Biochemist: The target is a PadR family transcriptional regulator from a Gemmatimonadota bacterium: MGKYLLGEFEHLVLLTIIRLGDSAYGVSITNDLTAQTGKEVAQAATYLTLRRLEEKGWITGSAGEATAKRGGRVKRYYRITHAGLARVKESRDTLLSMWSGIGEQLS

The starting nanobody, numbered sequentially along its chain, is: QVQLQESGGGLVQAGGSLRLSCAVSGIWINHDRQYWYRQAPGKQRELVAIIVHTESAGYADSAKGRFTISRDNTKNTVYLQMDNLKPEDTAVYYCNADERKYKYWGQGTQVTVSS

Computed backbone of the complex, before any changes:
Amino acid sequence: MGKYLLGEFEHLVLLTIIRLGDSAYGVSITNDLTAQTGKEVAQAATYLTLRRLEEKGWITGSAGEATAKRGGRVKRYYRITHAGLARVKESRDTLLSMWSGIGEQLS
Amino acid sequence: QVQLQESGGGLVQAGGSLRLSCAVSGIWINHDRQYWYRQAPGKQRELVAIIVHTESAGYADSAKGRFTISRDNTKNTVYLQMDNLKPEDTAVYYCNADERKYKYWGQGTQVTVSS
């Protein structure tokens, strides 16, 4: 296990990318995060996190075509990598292990 | 053909301010995202700030409240205003821009903050 576990927001962003499949881009990811968590999520915070995840090799981004509707702007779609999926599973398994045996205390 | 040219670095006393500029040619900065990174001696390059096409900004924890990223689409230039500078901010600062499938980097500008 490395020095760094997934940050909470990193974990949520990765899960959102998995949930959205081929519809994962900055705006859709931010909207899904807001909907699923019930918390206000700034789009720039999402983009900052996406850049960091991409640098770690946990997601890949691909540019779609620029269109007149977007004023020449490019929509970038994200997919989780094998390495990113492994990190999510490791984080999930660690949390589940730590939850083990404390359910009664939380009831 | 695409060029990013940083400027505005230099030597400044702790508590002071600097404004970095990144003049971009060959692409339009309002089409995609731009970033500021920094790299201190012996350390990995780290992301400092992002500005997205809607001009919304995001910051690393080390920069929040002290740094402001902005851009001027007319001049095709990205800025980083750095206030209340600390010796820990000493680094080479790099501009980075996305354009479709490509990522472009500047050559960097040195910022040195003395105590």

Structural biologist: Every structure and outcome here is computed, so what we say about binding is prediction rather than measurement.

Biochemist: What does R33F in the binder's CDR1 do?

Structural biologist: It is predicted to be helpful and becomes the incumbent. The starting design has no reliable placement, whereas F33 settles against target Y47 and R73. An aromatic ring probably suits that tyrosine and arginine better than another positive charge.

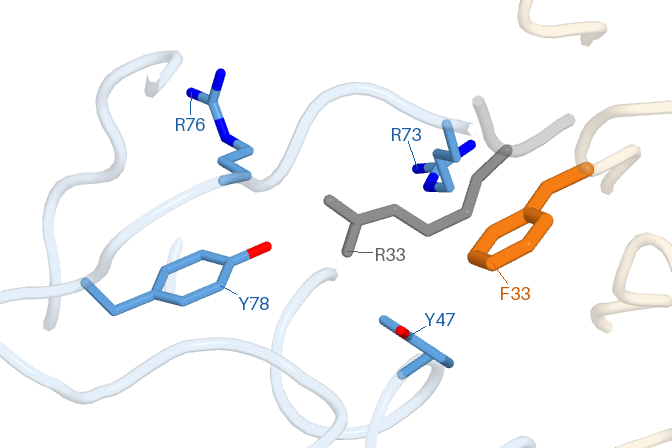
R33F near target Y47, R73, R76 and Y78, with the old side chain gray, the new one orange and target residues blue. In every panel, a dashed line is a polar contact in that particular model; the description keeps to bonds found in a majority of the models.

Biochemist: And K103D in CDR3?

Structural biologist: A large predicted loss. K103 lies near the similarly charged target R51, so an acid looks attractive, yet the variant has no dependable pose. The contacts don't explain why.

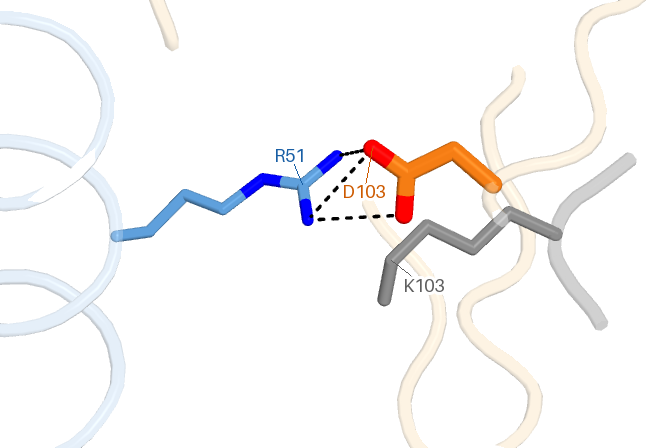
K103D beside target R51.

Biochemist: What about D98E, also in CDR3?

Structural biologist: It is predicted to be harmless, but no better, so D98 stays. Aspartate forms a salt bridge with target R51; the longer glutamate keeps it and also reaches target R73, without evident benefit.

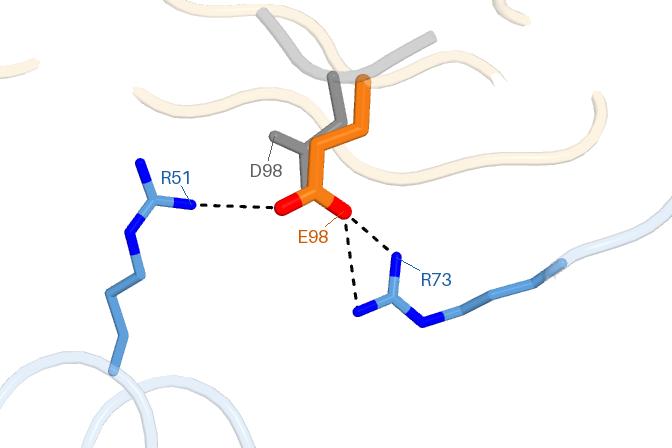
D98E with target R51 and R73.

Biochemist: How does Y35F in CDR1 fare?

Structural biologist: The prediction is essentially unchanged, and Y35 stays. Tyrosine lies against target R51 and hydrogen-bonds to it, while phenylalanine keeps only the packing. The hydroxyl seems dispensable here.

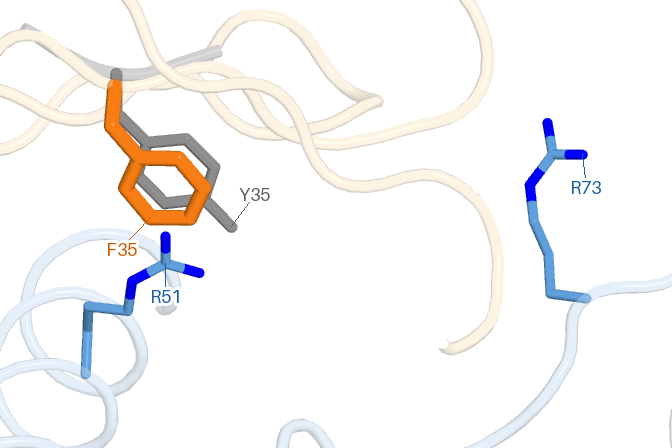
Y35F with target R51 and R73.

Biochemist: And S56Y in CDR2?

Structural biologist: It is predicted to destabilize the complex severely. Serine only grazes target A44, and with tyrosine the binder has no convincing placement. A rigid ring may be too bulky there.

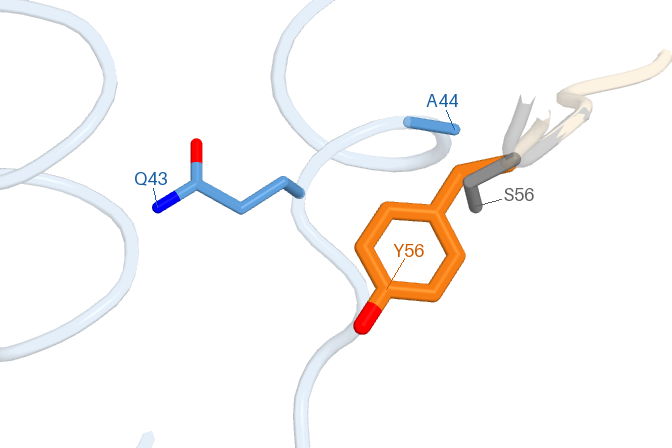
S56Y overlaid on the earlier design's pose, near target Q43 and A44.

Biochemist: What comes of V52I in the same loop?

Structural biologist: A large predicted gain, making it the incumbent. Valine rests on target A44 and Y47; isoleucine keeps both and extends to Q43. The extra carbon probably fills space against this helix.

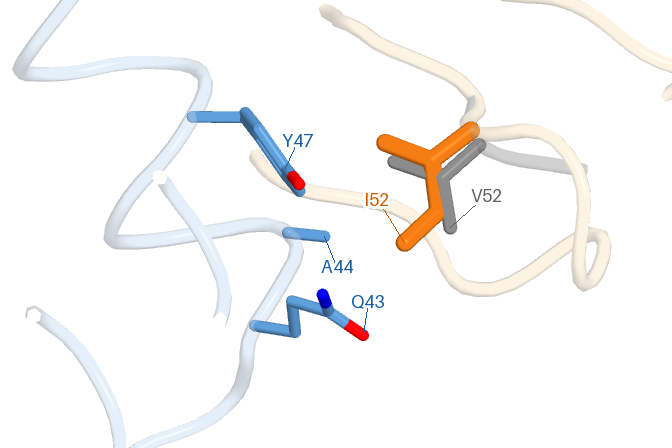
V52I with target Q43, A44 and Y47.

Biochemist: What about G58S, further along CDR2?

Structural biologist: It is predicted to be very harmful. Glycine brushes target A44 and L48, and serine leaves the pose uncertain. There may be no room for a side chain, or the loop may need glycine's flexibility.

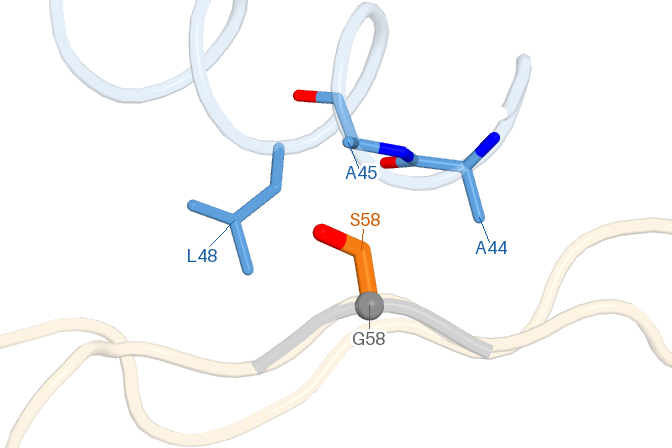
G58S overlaid on the earlier design's pose, near target A44, A45 and L48.

Biochemist: Suppose W28T and I29V in CDR1 come together with S56Q in CDR2?

Structural biologist: The combination is predicted to stabilize the complex, and all three enter the incumbent. Positions 28 and 29 make no consistent target contact before or after. Where serine skimmed target A44, Q56 packs against it and hydrogen-bonds to the backbone of Q43 and A44. A flexible polar side chain plausibly fits where tyrosine does not, though no substitution's share is isolated.

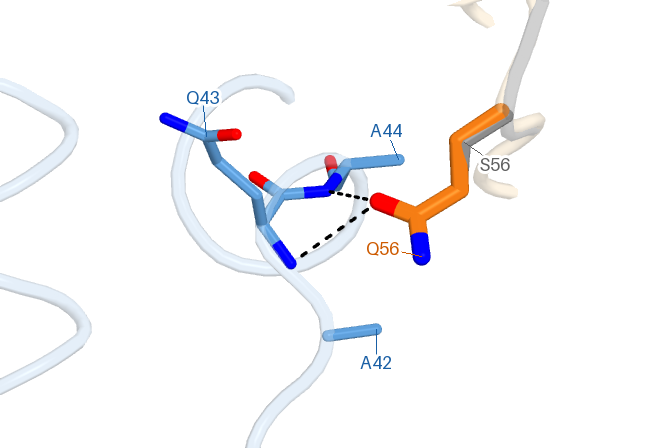
S56Q with target A42, Q43 and A44.

Biochemist: And I50Q in CDR2 with N96T and D98P in CDR3?

Structural biologist: The predicted loss is large, with no trustworthy pose. In the incumbent, I50 packs against target Y47 and L48, N96 hydrogen-bonds to target R51, and D98 pairs with its charge. All are disturbed at once, so blame cannot be apportioned.

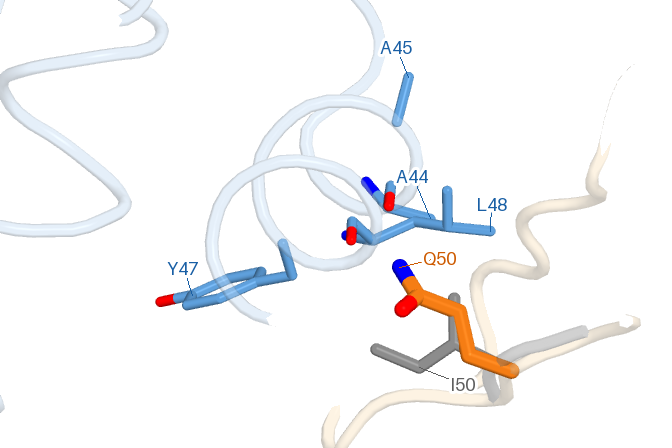
I50Q overlaid on the earlier design's pose, near target A44, A45, Y47 and L48.

Biochemist: What does I50S do alone?

Structural biologist: It is predicted to be very harmful, again leaving the placement unresolved. A small polar serine presumably cannot replace isoleucine's hydrophobic cover over target Y47 and L48.

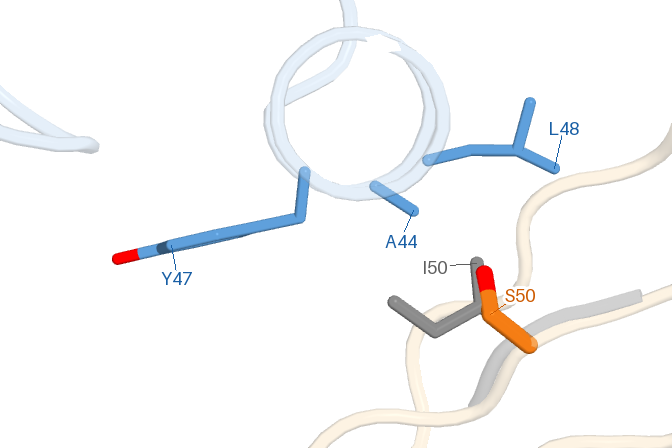
I50S overlaid on the earlier design's pose, near target A44, Y47 and L48.

Biochemist: How does K103D fare in the present incumbent?

Structural biologist: A predicted loss, though milder than before. Aspartate now replaces the like-charge encounter with a salt bridge to target R51, while binder Y35 loses its hydrogen bond to that arginine. Since Y35F is tolerated, that bond is an incomplete explanation.

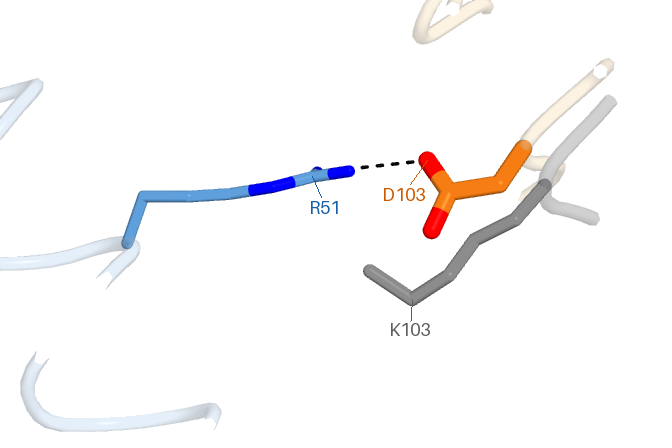
K103D with target R51.

Biochemist: And Y35R in CDR1?

Structural biologist: It is predicted to destabilize the complex greatly, and no credible pose emerges. The ring that packs and hydrogen-bonds against target R51 gives way to a positive charge, which probably repels it.

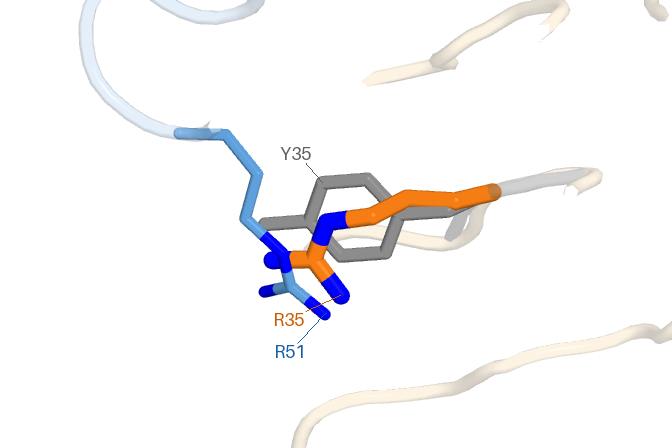
Y35R overlaid on the earlier design's pose, near target R51.

Biochemist: What about H53E, G58M and Y59M, all in CDR2?

Structural biologist: Together they are predicted to be very harmful. H53 leans on target R73, G58 lightly meets target A44 and L48, and Y59 grazes L48; the variant cannot be placed reliably. Given G58S, methionine at 58 is a suspect, but its effect is not separated.

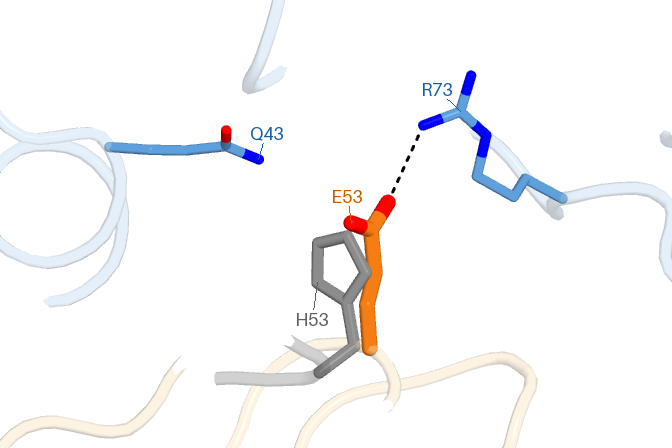
H53E with target Q43 and R73.

Biochemist: And G58R by itself?

Structural biologist: Another large predicted loss, without a settled pose. Glycine's light contact with target A44 and L48 seems to leave no allowance for a side chain, small or long.

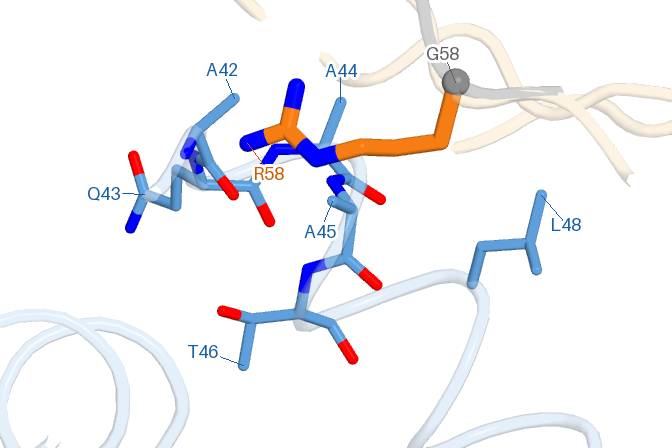
G58R overlaid on the earlier design's pose, near target A42, Q43, A44, A45, T46 and L48.

Biochemist: What happens with Y35V, Y59F and D98R, across the three loops?

Structural biologist: They are predicted to destabilize the complex severely. V35 gives up the hydrogen bond and most packing with target R51, while F59 grazes target L48 as tyrosine did. R98 trades the salt bridge to R51 for one with target E54, but presses against the positive target R51 and R76. Binder K103 is no longer near R51. Repulsion and lost packing could both contribute.

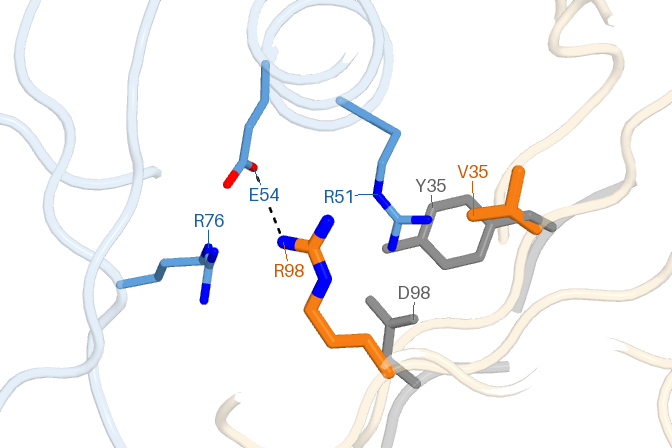
D98R and Y35V with target R51, E54 and R76.

Biochemist: And D32E and Y35D in CDR1, with K103A in CDR3?

Structural biologist: The set is predicted to be very harmful. Position 32 still only brushes target R73. D35 packs on target R51 with a salt bridge replacing tyrosine's hydrogen bond, and A103 drops the like-charge contact. However, the pose shifts: binder I50 now meets R51, and binder N96 loses its hydrogen bond there. Better charge matching apparently does not compensate for the rearrangement.

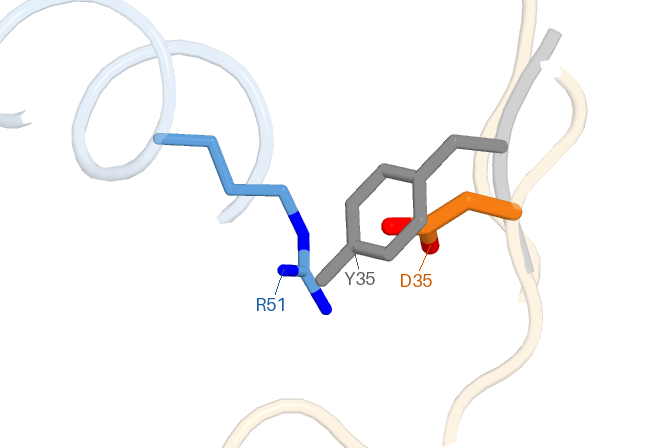
Y35D with target R51.

Biochemist: What about D32T and F33I in CDR1, with N96T in CDR3?

Structural biologist: A predicted loss. T32 skims target R73 as aspartate did, I33 keeps phenylalanine's contact with target Y47, and binder H53 gains packing on Y47. T96 only grazes target R51, losing asparagine's hydrogen bond. That bond or the missing ring could matter; this trial cannot distinguish them.

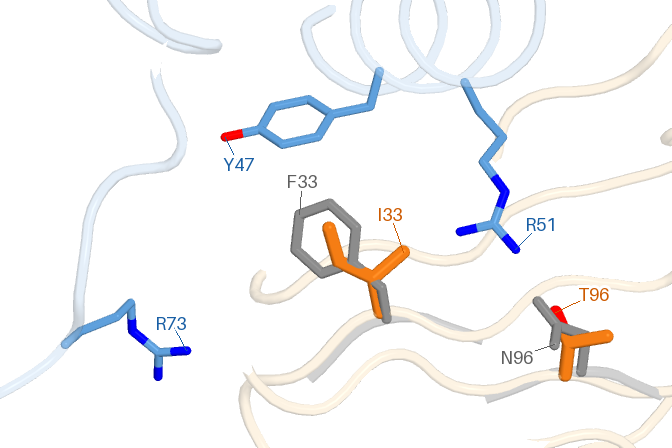
F33I and N96T with target Y47, R51 and R73.

Biochemist: Which design is best overall?

Structural biologist: The one carrying W28T, I29V, R33F, V52I and S56Q. It is a large predicted gain over the start, with a confidently modelled interface: QVQLQESGGGLVQAGGSLRLSCAVSGITVNHDFQYWYRQAPGKQRELVAIIIHTEQAGYADSAKGRFTISRDNTKNTVYLQMDNLKPEDTAVYYCNADERKYKYWGQGTQVTVSS

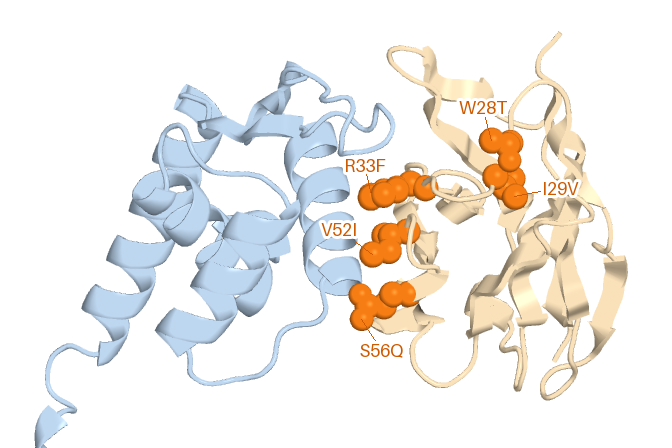
The whole final complex, with the target pale blue, the binder pale orange and side chains that differ from the start as orange spheres.

Biochemist: So what does this target want from a binder?

Structural biologist: The predictions favor hydrophobic cover over the target's helical Q43, A44, Y47 and L48, supplied by binder F33, I50 and I52. Beside them, binder Q56 hydrogen-bonds to the target backbone and H53 rests on target R73.

Around target R51, they favor an aromatic ring at binder position 35, an acid of either length at 98, and probably N96's hydrogen bond. The framework also takes part, though it is never varied: binder Y37 hydrogen-bonds to target R51 and E55, and binder L47 packs against target L48, R51 and R52.

They favor keeping the binder's G58, and avoiding a small polar residue at 50, tyrosine at 56, and arginine at 33, 35 and probably 98. Extra salt bridges are no sure predicted gain: lysine at 103 is preferred to aspartate despite lying near target R51.